A binder for this site on the endoribonuclease YbeY from Kordiimonadales faced a mixed chemical problem: the target's strands carry acidic side chains beside aromatic and aliphatic ones, so nonpolar surface had to be covered without stranding nearby charges. All structures and outcomes here came from a computational model, and none was measured in a laboratory.

The target's sequence was: MSEAASLHPSKFSLISVPDALDLEIEFSGPEGVGCLQATQQEIIEASVVSALGAGISGPLPPAEIFVQLVDDDKSHGLNQEYRGKEKPTNVLSFPGVEPDDLPDMLKQAAQGGPPVLLGDLVIASSVVAAEAEEQNKSFGDHLAHLTVHGVLHLLGYDHMEEDAANEMEELERSILSTLGISDPYEAES

The first working design, a 90-residue minibinder, was: MFEEFREVLLRLEEEYKNMDPDEIREVVSEALIIIAILYLDHSDYDDGYESYPDKFYRARLAFRQLFHEARRNNHPITPEDLREILEIIQ

Co-folded model of the target and the binder:
Amino acid sequence: MSEAASLHPSKFSLISVPDALDLEIEFSGPEGVGCLQATQQEIIEASVVSALGAGISGPLPPAEIFVQLVDDDKSHGLNQEYRGKEKPTNVLSFPGVEPDDLPDMLKQAAQGGPPVLLGDLVIASSVVAAEAEEQNKSFGDHLAHLTVHGVLHLLGYDHMEEDAANEMEELERSILSTLGISDPYEAES
Amino acid sequence: MFEEFREVLLRLEEEYKNMDPDEIREVVSEALIIIAILYLDHSDYDDGYESYPDKFYRARLAFRQLFHEARRNNHPITPEDLREILEIIQ
Repeated sequence: MSEAASLHPSKFSLISVPDALDLEIEFSGPEGVGCLQATQQEIIEASVVSALGAGISGPLPPAEIFVQLVDDDKSHGLNQEYRGKEKPTNVLSFPGVEPDDLPDMLKQAAQGGPPVLLGDLVIASSVVAAEAEEQNKSFGDHLAHLTVHGVLHLLGYDHMEEDAANEMEELERSILSTLGISDPYEAES
Repeated sequence: MFEEFREVLLRLEEEYKNMDPDEIREVVSEALIIIAILYLDHSDYDDGYESYPDKFYRARLAFRQLFHEARRNNHPITPEDLREILEIIQ
């Protein structure tokens, strides 16, 4: 290991991706948005692994996730108000399995069935950076929060109803605590 | 954007063999973003979580999985593979 790698280890670099998880991360934008892409990769890996560890009972069976980070030009289309709902998107989730089917799919994969395609996340990295600055958060902490949020959506959590939102937020707080990140919802209250 | 996605897929079908891996990755990444925008434009729901039956949503996942297997398993993308994706969204 190089001296440079040992001088400033991030809190995210201590979490490794398990063999059962096929996590692919695609960087479709410029280097250095918020931090280096290598650092963004460490943050996303730690966040995905931590969210899956909390959201799935027992050892992770074979599973797949794809994460794509996009630049400003492409993210503009994802965050347009053309949806008419005034809910700009900094992360978009594409679950690969219907929520009702996910428990059976995970069980089958654990028993030698095909890996579960959990789905995709699309993250607008420049939007994440702007939001982190506006909210006085580090980019890394905000990226980790949004990645955890996106993974919970892939697992079927949502926040459309009050009870479901409370459950999801409590789980997010627990996951982020294991990553050394303070409660993101405390600032909103 | 619908015709843009078709055009990207047809161009990829014709040019895949002449592209280096970085060019392929860039074109595929653009196509994935285009269909994500189509999904948002087509959606009636405002909950941040859309229906699995939506054809653009399914087409995006199918295309992403096709490219993942082509890249990871060194399997070429075929004209038939791309036509199957286009059939999902027509």

The first design changed binder Ile37 to Tyr and Tyr49 to Ser. Ile37, in helix 2, lay against target Gly77 and Leu78, while Tyr49, in the following loop, had no lasting contact. The pair yielded predicted binding equivalent to the working design's and was not kept. Tyr37 still met target Leu78 and Ser49 only grazed target Met160, so small gains and losses may have cancelled.

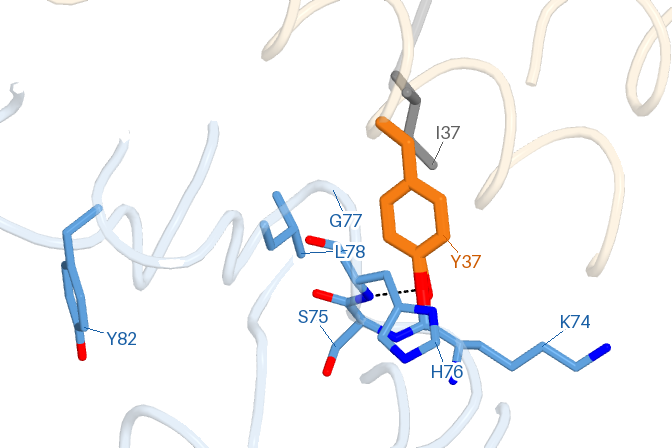
Binder Ile37 to Tyr is shown near target Gly77 and Leu78, with the old side chain gray, the new one orange and target residues blue. Only one of the repeated predictions is pictured each time, with dashes for its possible hydrogen bonds; some don't hold up in repeat predictions, and the text doesn't count them.

Next, Leu32 to Asn in helix 2 accompanied Leu61 to Thr in helix 3. Leu32 rested on target Phe66, and Leu61 brushed target Pro95 and Gly96. The mutations reduced predicted binding. The model could not place this binder reliably, but a polar amide would plausibly cover a phenyl ring poorly.

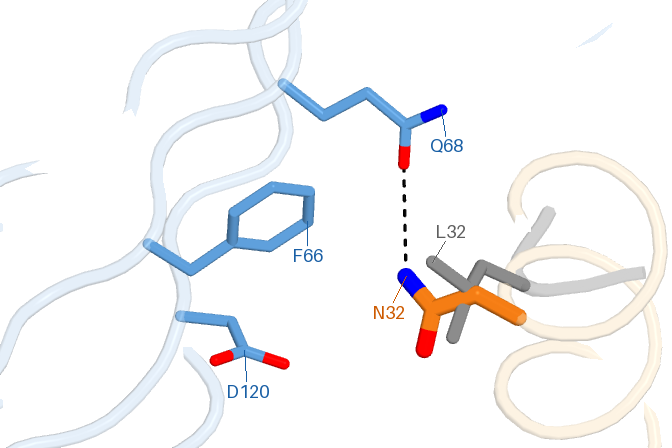
Binder Leu32 to Asn is shown with target Phe66, Gln68 and Asp120.

Leu32 to Phe was then paired with Tyr52 to Leu. Besides the leucine on target Phe66, this replaced a loop tyrosine that covered target Pro95 and Val97 through Pro99 and hydrogen-bonded to the Val97 backbone. The pair was likely detrimental to binding. No dependable structure emerged, leaving the cause open.

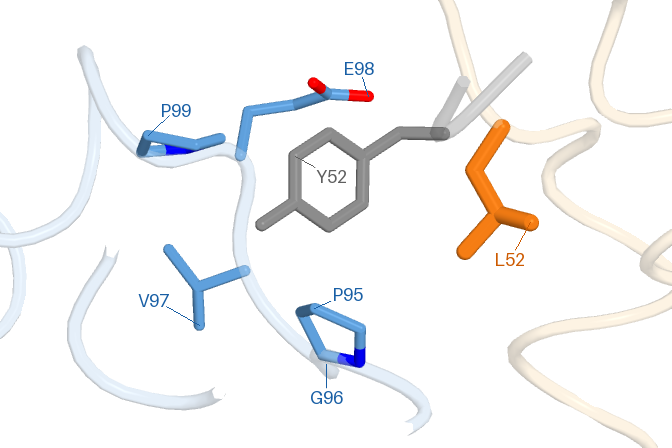
Binder Tyr52 to Leu is shown along target Pro95 through Pro99.

Arg25 to Lys and Asp46 to Ser altered a helix 2 salt bridge to target Glu26 and a loop contact with target Lys85. The prediction was no change in binding, and the working design stood. Ser46 lost its contact, but Lys25 bridged target Glu24 and Glu26, suggesting that either cation could serve.

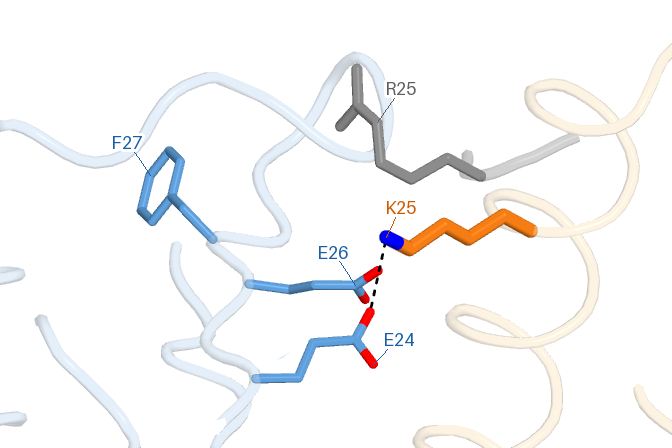
Binder Arg25 to Lys is shown with target Glu24 and Glu26.

Ile35 to Leu came with Arg71 to Lys. Ile35, in helix 2, had no persistent partner, whereas Arg71, in helix 3, paired with target Glu24. In the model, the mutations appeared to leave the binder better at binding, and this became the working design. Lys71 kept the salt bridge and Leu35 stayed clear of the target, so the contacts did not explain the gain.

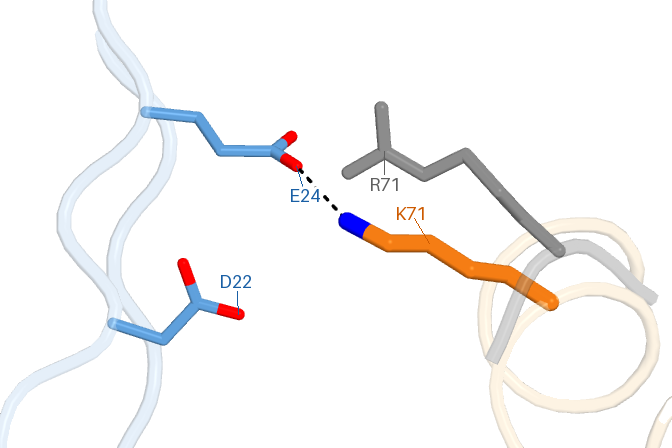
Binder Arg71 to Lys is shown near target Asp22 and Glu24, with the old binder overlaid on the new pose.

The next design combined Ser29 to Glu with Arg64 to Tyr. Ser29, in helix 2, touched target Glu26 and made a backbone hydrogen bond with target Gln68; Arg64, in helix 3, bridged target Glu64 and Asp120. The result was a much looser predicted binder. Glu29 put negative charge beside target Glu26, while Tyr64 lay on target Phe66, Leu117 and Gly119 without salt bridges. Both probably worsened the electrostatic match.

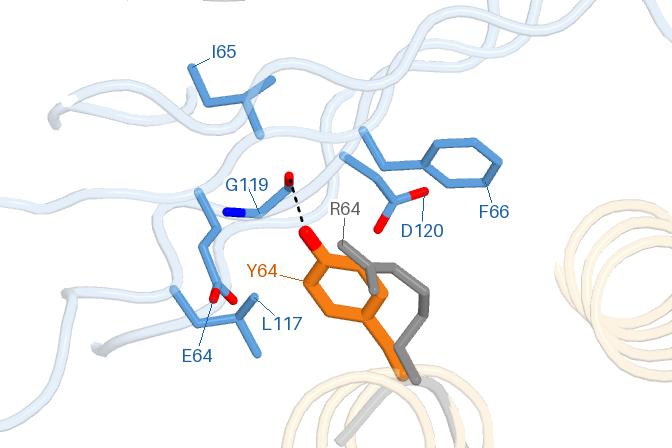
Binder Arg64 to Tyr is shown with target Glu64, Phe66, Leu117 and Asp120.

Tyr57 to Ala and Arg60 to Met changed helix 3 residues that both leaned on target Phe94. Tyr57 also hydrogen-bonded to the target's Pro95 backbone, and Arg60 paired with target Asp120. Predicted binding fell sharply. The binder's placement was uncertain, though neither replacement could have supplied those polar interactions.

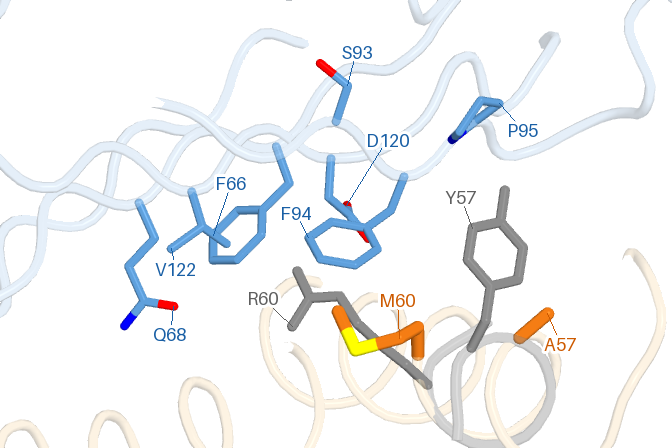
Binder Tyr57 to Ala and Arg60 to Met are shown with target Phe94, Pro95 and Asp120.

Leu32 to Phe returned with Arg72 to Gln, replacing contacts with target Phe66 and Pro115, respectively. Relative to the working design, these were likely very detrimental. Phe32 reached target Phe66 and Gln68, Gln72 disengaged, and the binder shifted, losing Ser29's hydrogen bond and Tyr57's contact with target Phe94. The ring may have been too bulky, although it was never tested alone.

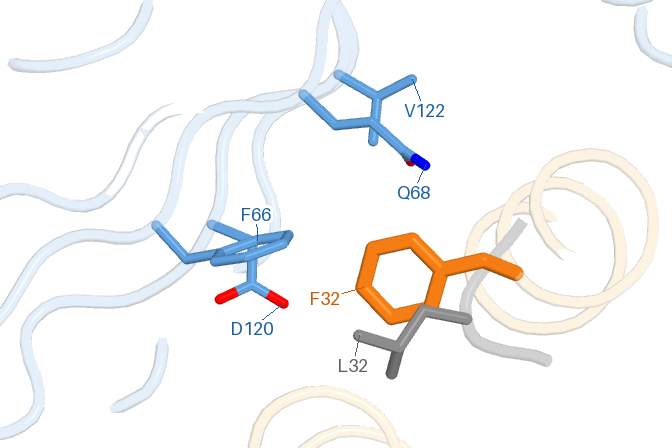
Binder Leu32 to Phe is shown with target Phe66 and Gln68.

Gln65 to Arg and His68 to Ser both fell in helix 3. Gln65 skimmed target Gly96 and Leu117, while His68 touched Leu117 and hydrogen-bonded to target Glu64. The prediction was enhanced binding, and both were carried forward. Arg65 hydrogen-bonded to the target's Gly96 backbone, Ser68 kept the bond to Glu64, and Arg25 gained a salt bridge to target Glu24. The added polar contacts may have helped.

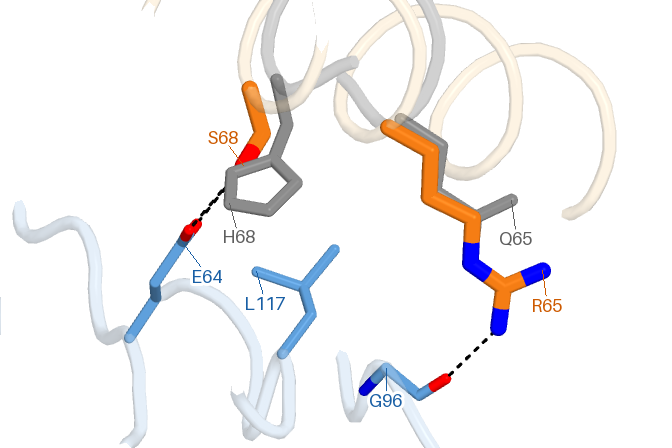
Binder Gln65 to Arg and His68 to Ser are shown with target Glu64, Gly96 and Leu117.

Tyr45 to Leu was joined by Arg72 to Glu. The loop tyrosine touched target Leu92 and made a backbone hydrogen bond with target Lys85; Arg72 now bridged target Glu64. In the model, the binder appeared worse at binding. Leu45 kept only the hydrogen bond, and Glu72 faced target Glu64, presumably turning attraction into repulsion.

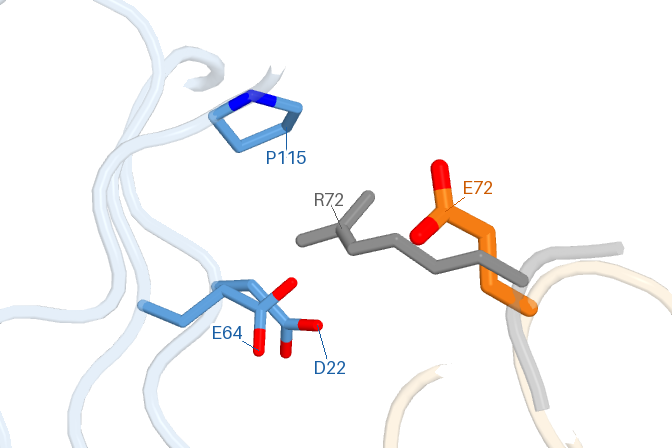
Binder Arg72 to Glu is shown with target Asp22, Glu64 and Pro115.

Gly48 to Leu and Lys71 to His replaced a loop residue with no regular partner and the lysine paired with target Glu24. They yielded a looser predicted binder. Leu48 found target Ser93 and Pro95, but the shorter, largely neutral His71 held no contact. The lost salt bridge, or lost glycine flexibility, may have outweighed the new packing.

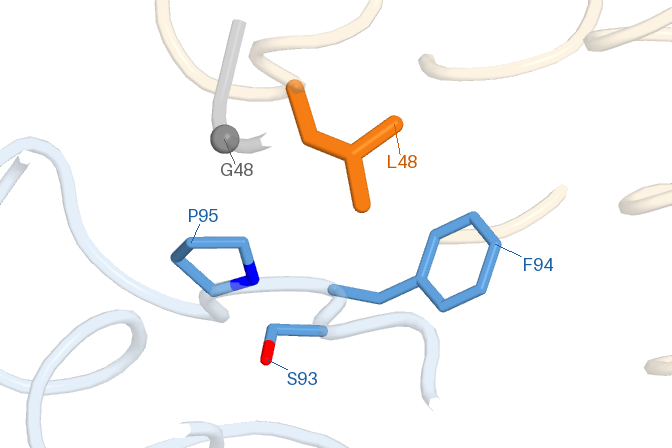
Binder Gly48 to Leu is shown near target Ser93 through Pro95, with the old binder overlaid on the new pose.

Ile33 to Leu was combined with Arg60 to Asn. Ile33, in helix 2, sat against target Gln68, Val70 and Val122, and Arg60 bridged target Asp120. Together they reduced predicted binding. Leu33 moved to target Lys74 and Leu78, Asn60 offered Asp120 only a neutral hydrogen bond, and Arg65 lost its bond to target Gly96.

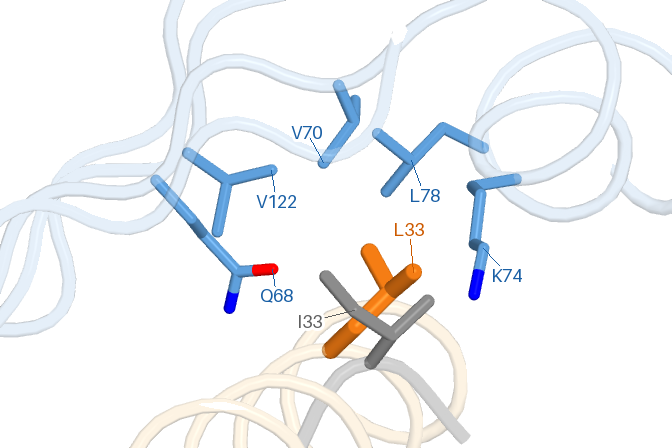
Binder Ile33 to Leu is shown with target Gln68, Val70, Lys74, Leu78 and Val122.

Ile33 to Leu was also tried with Tyr52 to Trp, replacing the same isoleucine and a tyrosine that hydrogen-bonded to the target backbone at Val97 and Glu98. This pair was likely beneficial and became the working design. Leu33 met target Val70, Lys74 and Leu78, Trp52 spread across target Pro95 through Glu98, and Tyr49 engaged target Pro95, Pro99 and the His153 backbone. Broader loop packing may have helped. With Leu33 common to both designs, Asn60 became the likelier cause of the preceding loss.

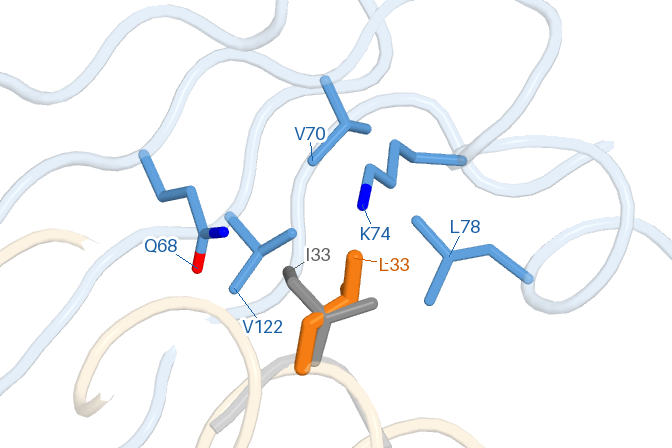
Binder Ile33 to Leu is shown among target Val70, Lys74 and Leu78.

Arg60 to Leu and Ser68 to Tyr altered the partners of target Asp120 and Glu64, respectively. The prediction was greatly reduced binding. Leu60 still touched target Phe94 but formed no salt bridge, Tyr68 spread over target Asp22, Glu24, Glu64 and Leu117, and the binder shifted. Lost charge and added bulk were both plausible causes.

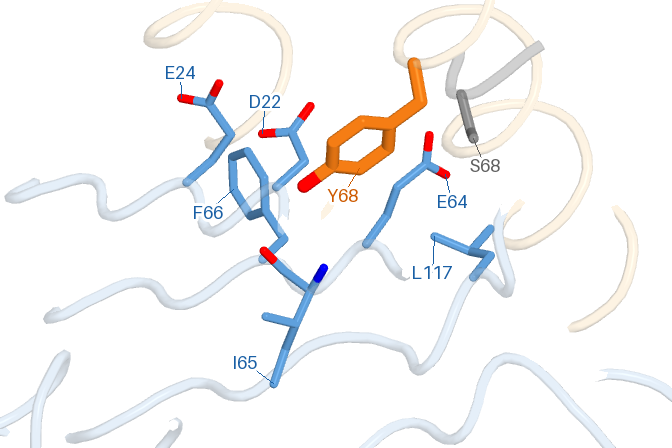
Binder Ser68 to Tyr is shown with target Asp22, Glu24, Glu64 and Leu117.

Leu40 to Ile came with Arg65 to Tyr. Leu40, in helix 2, touched target Leu78, Arg83 and Leu92, and Arg65 hydrogen-bonded to target Gly96. In the model, the binder appeared no better or worse, and neither mutation was kept. Ile40 retained only Leu92, while Tyr65 preserved the hydrogen bond and added target Leu117, perhaps compensating.

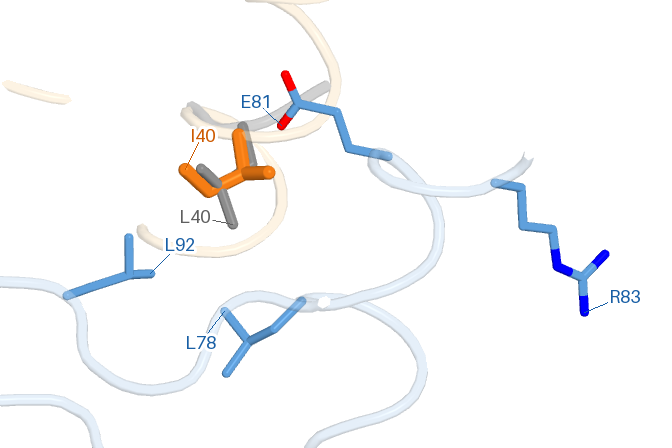
Binder Leu40 to Ile is shown with target Leu78, Arg83 and Leu92.

Leu33 to Asn and Leu61 to Ile replaced the leucine against target Val70, Lys74 and Leu78 and the one on target Gly96. They yielded a far looser predicted binder. Ile61 added target Phe94, but Asn33 scarcely reached the target, and Leu32 and Ala36 lost target Phe66 and Phe94. A polar side chain at 33 probably loosened helix 2.

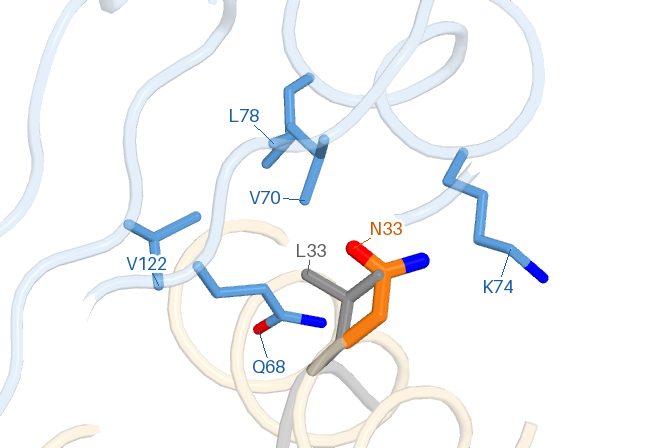
Binder Leu33 to Asn is shown with target Val70, Lys74 and Leu78.

The best design overall carried Leu33, Leu35, Trp52, Arg65, Ser68 and Lys71, and was predicted to bind far better than the start, with a confidently modelled interface.

Its sequence was: MFEEFREVLLRLEEEYKNMDPDEIREVVSEALLILAILYLDHSDYDDGYESWPDKFYRARLAFRRLFSEAKRNNHPITPEDLREILEIIQ

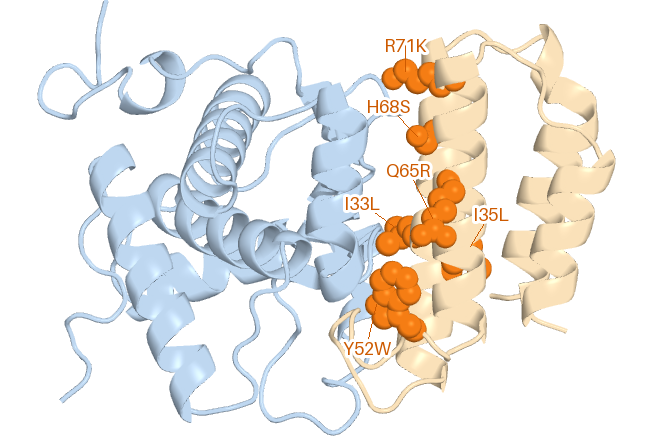
The final complex is shown with the target pale blue, the binder pale orange and side chains that differ from the start as orange spheres.

Because mutations came in pairs, single-position lessons remained inferences. The predictions favored aliphatic binder residues along helix 2: Leu32 on target Phe66, Leu33 on target Val70 and Leu78, and Leu40 on target Leu92. They favored aromatics at binder 52 and 57 along target Phe94 through Glu98, a hydrogen-bond donor at 65 for the target's Gly96 backbone, and a small polar residue at 68. Cations at binder 25, 60, 64, 71 and 72 matched the target's acids, notably Arg60 against Asp120. The predictions disfavored removing those charges, placing carboxylates at 29 or 72, putting asparagine at 32 or 33, and introducing phenylalanine at 32 or tyrosine at 68.